A methionine in the loop near the target's C-terminus offers a nonpolar foothold amid charged side chains. The target is an Hpt domain-containing protein from Rhabdonatronobacter sediminivivens, and the binder is a nanobody.

Target sequence: METSGNHSDEPGFCRESLEEFVSVMGEARASEWLDALAERLSSAFEDRNGDPSEIRNMAHSTVSRAGTLGFMELANRCAKLEQAITRRRNYVEELEDVRDEARRVMNVLSRLRVDLKREMRPDDD

Starting nanobody: EVQLVESGGGLVQTGDSLRLSCAASGSTSGVTQEAWFRQAPGKQRELVARVNILGSTKYADFAKVRFTISRDTAKQTVYLQMSSLRPEDTAVYYCAVLYFGANYWGQGTQVTVSS

All structures and outcomes here come from computer prediction, not from experiment. Each variant is built on and compared with the template, the best design so far. Replaced residues belong to the nanobody and their contact partners to the target. Numbering is sequential along each chain, not by an antibody scheme.

## Variant 1

Problem: Val31 in CDR1 rests against target Arg15 and hydrogen-bonds to it through the backbone. What does Val31Gln do?

Solution: It ranks far lower, with no reliable bound structure. A longer, polar side chain may fit poorly where compact valine meets the arginine.

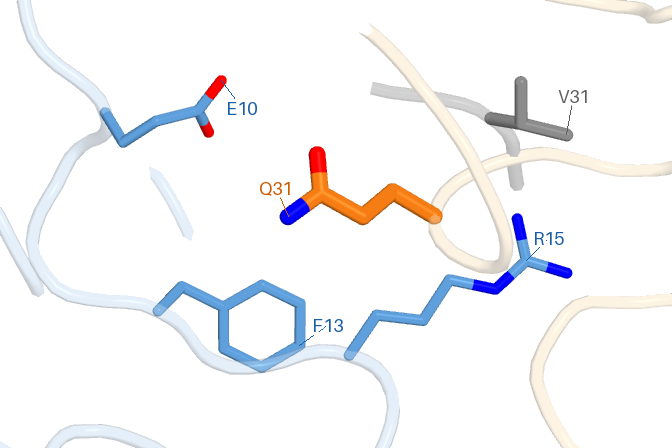
Val31Gln overlaid on the template near target Glu10, Phe13 and Arg15, with the old side chain gray, the new one orange and target residues blue. Only one of the repeated predictions is pictured each time, with dashes for its possible hydrogen bonds; some don't hold up in repeat predictions, and the text doesn't count them.

## Variant 2

Problem: Thr32 in CDR1 contacts Leu112 and Asp115 on a target helix, hydrogen-bonding to the latter. How does Thr32His fare?

Solution: It is a much poorer predicted binder, and its placement is uncertain. The ring is probably too bulky to lie against this helix.

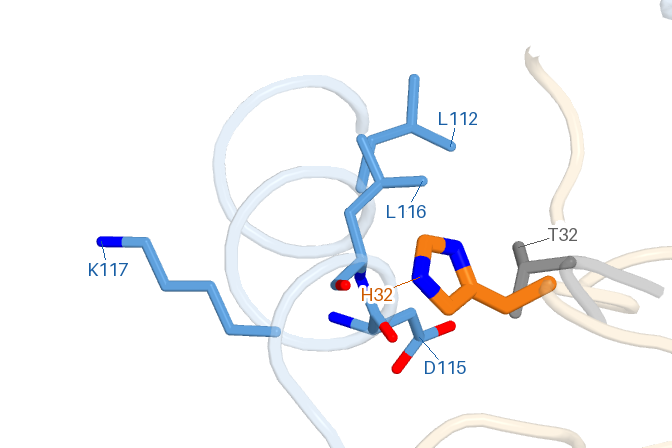
Thr32His overlaid on the template near target Leu112, Asp115 and Leu116.

## Variant 3

Problem: Val31Tyr sets an aromatic ring where valine meets target Arg15. How does it compare?

Solution: It is predicted to weaken binding greatly, and no dependable complex emerges. Rings can stack on arginine, but the tyrosine and glutamine results together suggest limited room.

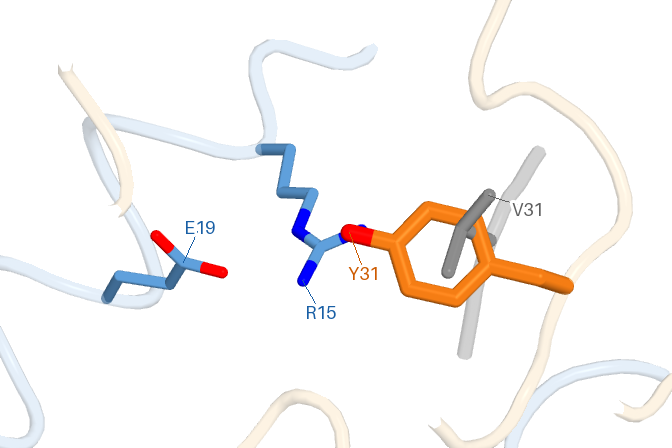
Val31Tyr overlaid on the template near target Arg15 and Glu19.

## Variant 4

Problem: Ser29 and Ala35 in CDR1 and Phe100 in CDR3 graze target Glu10, Met120 and Arg111, respectively. What follows from Ser29Val, Ala35Leu and Phe100Tyr?

Solution: The variant ranks far lower and cannot be placed with confidence. Such faint original contacts do not explain the drop, and no replacement can be singled out.

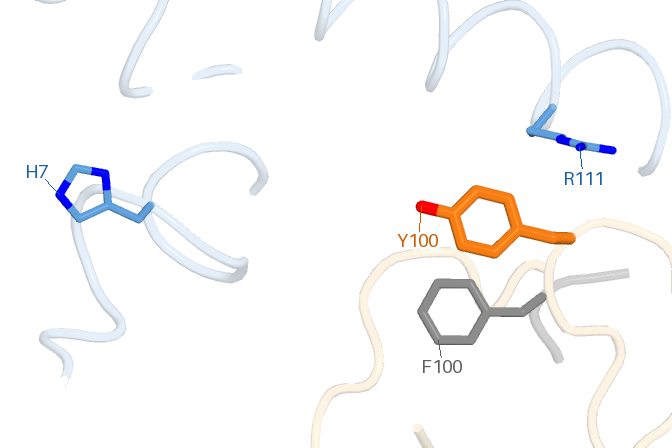
Phe100Tyr with target His7 and Arg111.

## Variant 5

Problem: Ser56 in CDR2 brushes target Glu27, Phe100 brushes Arg111, and the backbone of CDR3's Gly101 hydrogen-bonds to Arg118. What do Ser56Gln, Phe100Ile and Gly101Met do?

Solution: They give a far poorer predicted binder with no clear docking position. Losing glycine's flexibility may distort CDR3, although the other replacements could contribute.

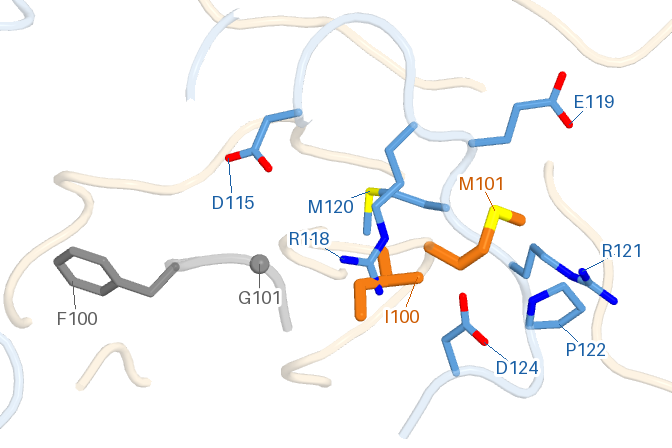
Phe100Ile and Gly101Met overlaid on the template near target Asp115, Arg118 and Met120.

## Variant 6

Problem: Leu54 in CDR2 nestles among target Leu18, Glu27, Ser31 and Leu116, while Ala35 and Phe100 skim Met120 and Arg111. How do Ala35Pro, Leu54Met and Phe100Pro fare?

Solution: Together they rank much lower, leaving the interface undefined. Proline restricts the backbone and removes an amide hydrogen, so two could disturb the fold. Methionine's own effect is unknown.

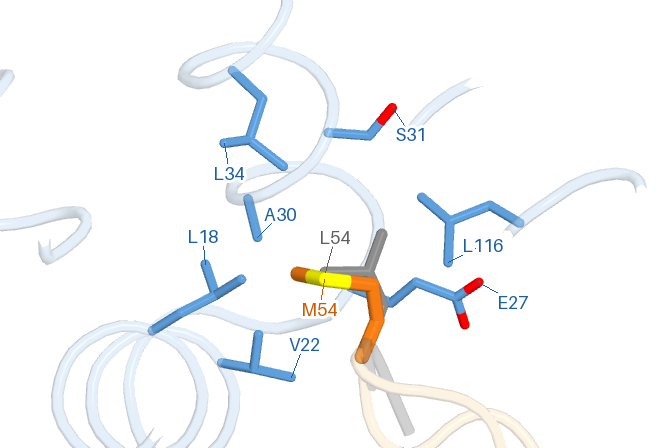
Leu54Met overlaid on the template near target Leu18, Glu27, Leu34 and Leu116.

## Variant 7

Problem: Leu54 lies against the target's helices, Phe100 near Arg111 and Gly101 beside Arg118. What happens with Leu54Arg, Phe100Gln and Gly101Glu?

Solution: The set is predicted to weaken binding sharply, and yields no trustworthy complex. A charge among the target's leucines may be costly, as may the loss of glycine.

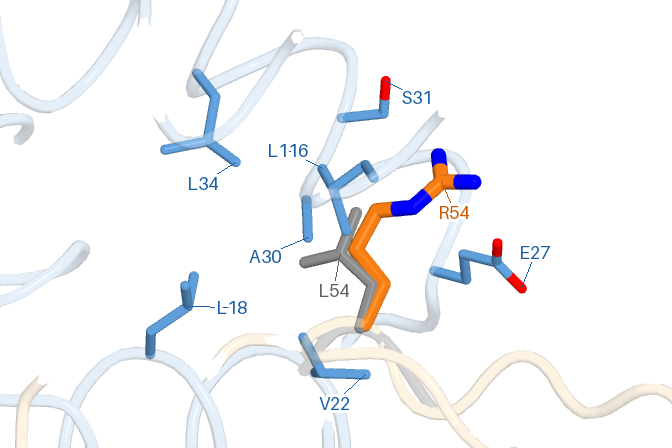
Leu54Arg overlaid on the template near target Leu18, Glu27, Leu34 and Leu116.

## Variant 8

Problem: Thr32 sits on target Leu112 and Asp115, and CDR3's Val97 just reaches Met120. What is the effect of Thr32Lys with Val97Asp?

Solution: The pair ranks far lower, without a settled binding mode. Lysine may be too long here despite complementing Asp115, and aspartate may disrupt packing around position 97.

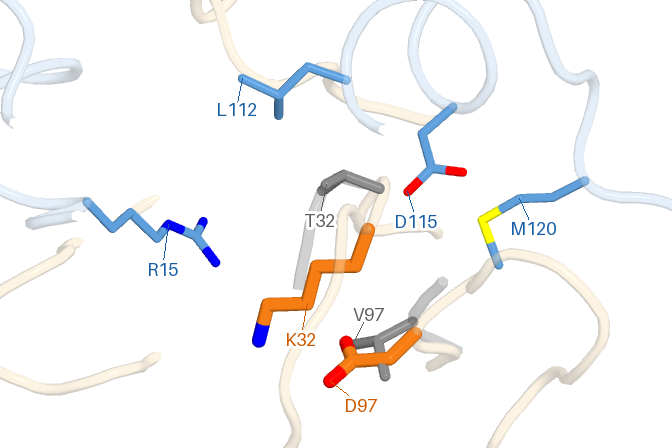
Thr32Lys and Val97Asp overlaid on the template near target Leu112, Asp115 and Met120.

## Variant 9

Problem: Ser29 grazes target Glu10, while Gly30 in CDR1 and Ala102 in CDR3 have no consistent partner. What do Ser29Ala, Gly30Phe and Ala102Thr do?

Solution: This is a better predicted binder and becomes the template. Phe30 lies against target Glu10, Phe13, Val108 and Leu112, the Ala29 backbone hydrogen-bonds to Asp9 and Arg15, and Thr102 stays unengaged. Other contacts shift: nanobody Ile53 trades Phe13 for Leu116, and Phe100 gains a backbone hydrogen bond to Asp115. Covering a hydrophobic patch with a ring plausibly helps, though its share is not isolated.

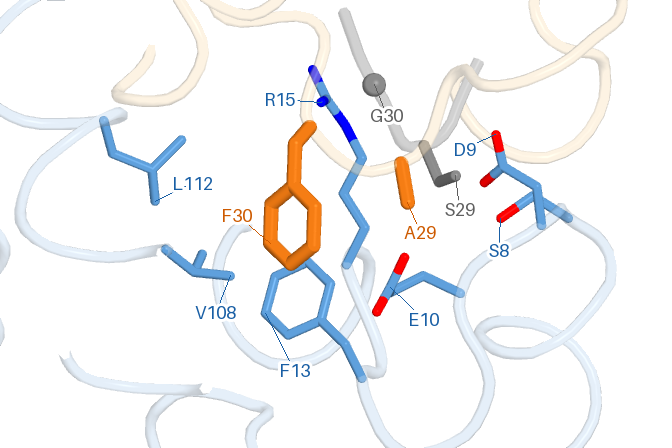
Gly30Phe and Ser29Ala with target Asp9, Phe13, Arg15, Val108 and Leu112.

## Variant 10

Problem: In CDR3, Val97 lightly touches target Met120 and Asn103 leans on Asp124. How do Val97Arg and Asn103Thr compare?

Solution: They rank far lower, and the bound arrangement is uncertain. As in variant 8, a charge replaces Val97, which may unsettle the base of the loop, but neither variant tests that alone.

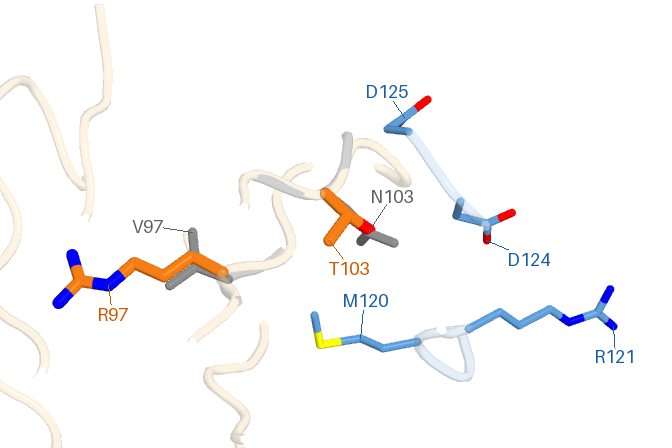
Asn103Thr and Val97Arg overlaid on the template near target Met120, Arg121 and Asp124.

## Variant 11

Problem: Gly26 in CDR1 skims target Asp9, and Leu98 in CDR3 presses against Asp115, Arg118 and Met120. What comes of Gly26Asn with Leu98Tyr?

Solution: The result is a poorer predicted binder. Tyr98 keeps those partners and adds a hydrogen bond to Arg118, but Asn26 makes no lasting contact and nanobody Gly101 loses its backbone bond to Asp115. The larger ring may nudge CDR3 aside, though either replacement could be responsible.

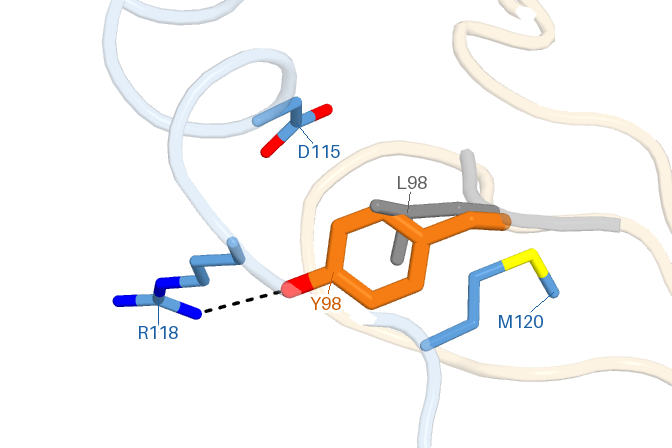
Leu98Tyr with target Asp115, Arg118 and Met120.

## Variant 12

Problem: In CDR1, the Thr28 backbone hydrogen-bonds to target Asp9, and Thr32 contacts Leu112 and Asp115. What about Thr28Glu with Thr32Tyr?

Solution: They are predicted to weaken binding greatly, with no credible docking. Every variant enlarging residue 32 has dropped, suggesting crowding. Glutamate might also repel Asp9.

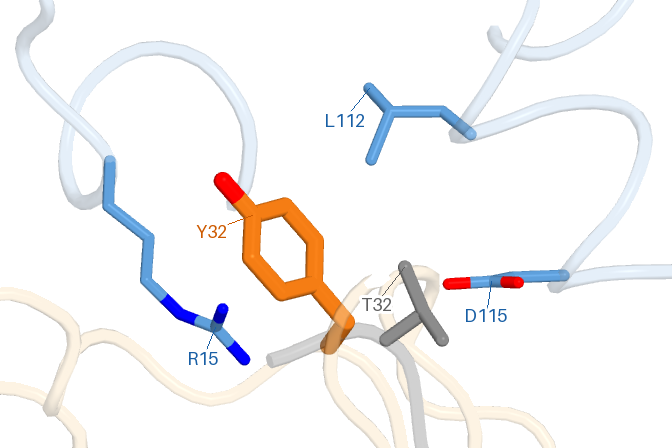
Thr32Tyr overlaid on the template near target Arg15, Leu112 and Asp115.

## Variant 13

Problem: Asn52 in CDR2 rests on target Leu116. What does Asn52Ser do?

Solution: It ranks higher and is carried forward. Serine hardly reaches Leu116, while nanobody Ala29 gains contact with target Phe13. The contacts offer no clear explanation, although a smaller polar group beside leucine may let the loops settle.

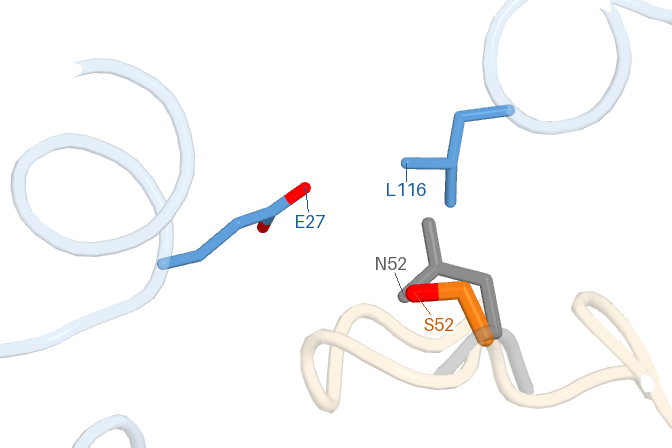
Asn52Ser with target Glu27 and Leu116.

## Variant 14

Problem: In this template, the Gly101 backbone hydrogen-bonds to target Asp115. How does Gly101Asn fare?

Solution: It is a poorer predicted binder. Asparagine keeps that bond and adds backbone and side-chain bonds to Arg118, so the contacts do not account for the result. The loop may need a shape that glycine adopts more easily, consistent with variants 5 and 7.

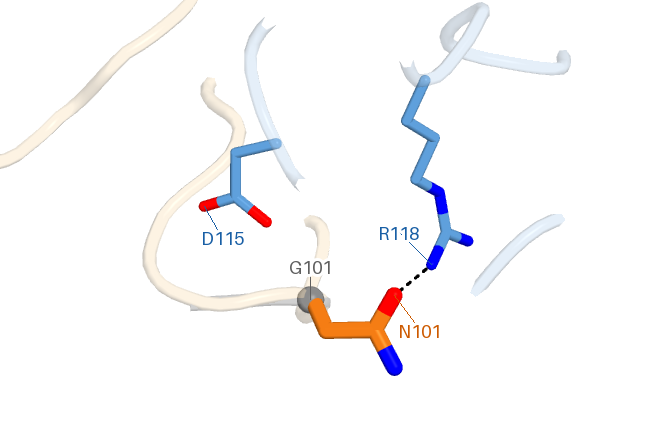
Gly101Asn with target Asp115 and Arg118.

## Variant 15

Problem: Asn103 lies against target Asp124. What does Asn103Thr do alone?

Solution: It is predicted to strengthen binding and joins the template. Threonine keeps the contact and adds a hydrogen bond to Asp124, while framework Arg45 gains one to the backbone of target Pro122. The hydroxyl may be better placed for the carboxylate. This points to Val97Arg as the likely liability in variant 10.

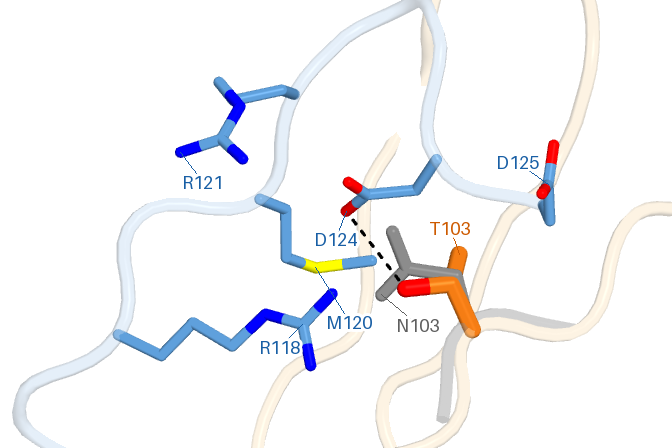
Asn103Thr with target Arg121, Asp124 and Asp125.

## Variant 16

Problem: Gln33 in CDR1 touches target Met120 and hydrogen-bonds to the backbones of Asp115 and Arg118, while Tyr99 in CDR3 grazes Asp115. What follows from Gln33Ile and Tyr99Gln?

Solution: The variant ranks higher, and both replacements are kept. Ile33 gives up the hydrogen bonds but stays against Met120, Gln99 still only grazes Asp115, and nanobody Thr32 shifts from Leu112 to Leu116. A nonpolar neighbor may suit the methionine better, though the two effects are not separated.

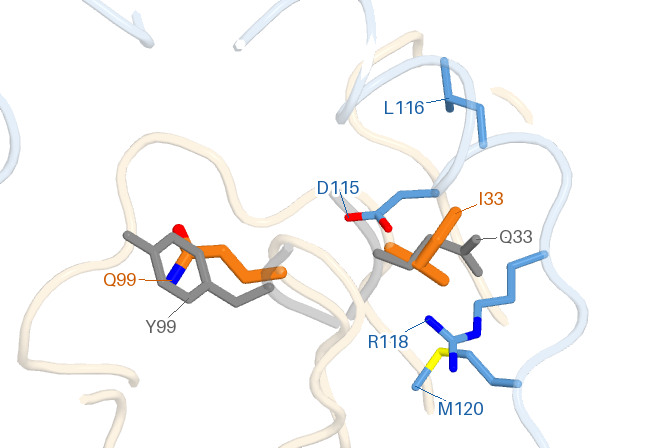
Gln33Ile and Tyr99Gln with target Asp115, Arg118 and Met120.

## Variant 17

Problem: Ile33 and Leu98 both contact target Met120, and Leu98 also meets Asp115 and Arg118. What do Ile33Leu and Leu98Asn do?

Solution: They make a far poorer predicted binder. Both still reach Met120, but Asn98 loses the other partners, and nanobody Thr28 and Ala29 lose backbone bonds to Asp9. Polar asparagine probably packs less well than leucine, though the altered branching at 33 may also matter.

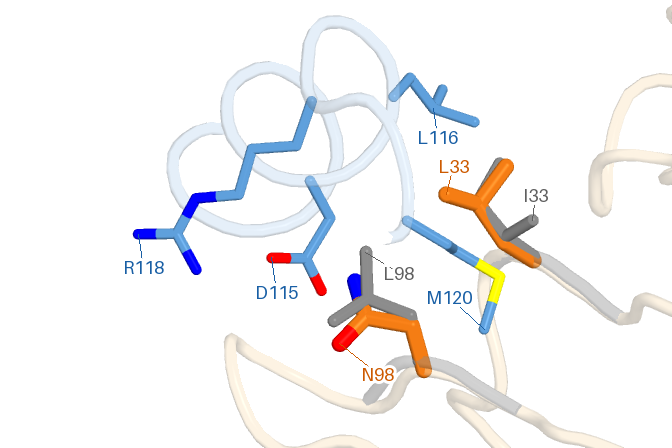
Leu98Asn and Ile33Leu with target Asp115, Arg118 and Met120.

## What the target wants

The best design is variant 16, a far better predicted binder than the starting nanobody. It carries Ser29Ala, Gly30Phe, Gln33Ile, Asn52Ser, Tyr99Gln, Ala102Thr and Asn103Thr.

Final sequence: EVQLVESGGGLVQTGDSLRLSCAASGSTAFVTIEAWFRQAPGKQRELVARVSILGSTKYADFAKVRFTISRDTAKQTVYLQMSSLRPEDTAVYYCAVLQFGTTYWGQGTQVTVSS

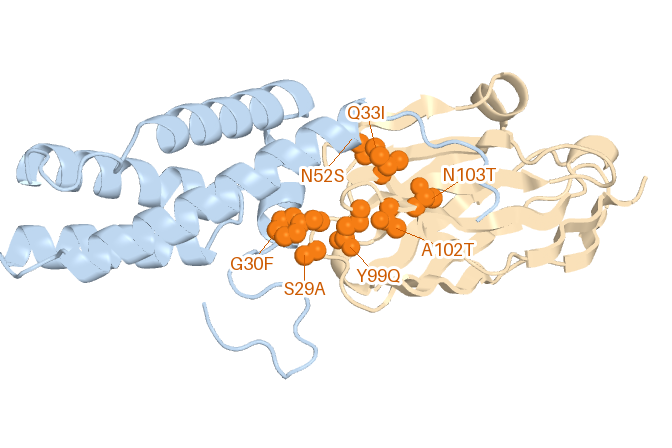
The final complex, with the target pale blue, the nanobody pale orange and side chains that differ from the start as orange spheres.

The predictions favor nonpolar side chains in three places, although the evidence comes from combined replacements. Nanobody Phe30 covers target Phe13, Val108 and Leu112. Aliphatic Ile33 and Leu98, with framework Phe37, gather around target Met120. In CDR2, Ile53 and Leu54 meet target Leu18, Leu34 and Leu116.

Polar contacts surround these patches. The CDR1 backbone bonds to target Asp9 and Arg15, and the CDR3 backbone to Asp115 and Arg118. Nanobody Lys58 and Arg71, never varied, form salt bridges with Glu119 and Glu19. Elsewhere in the binder, the predictions prefer compact residues: valine at 31, threonine at 32 and 103, serine at 52 and glycine at 101.

They disfavor larger side chains at 31, 32 and 101 and, less certainly, charges at 54 or 97, tyrosine or asparagine at 98, and prolines at 35 and 100. Against this target, an extra modelled hydrogen bond seems useful only when the side chain also fits.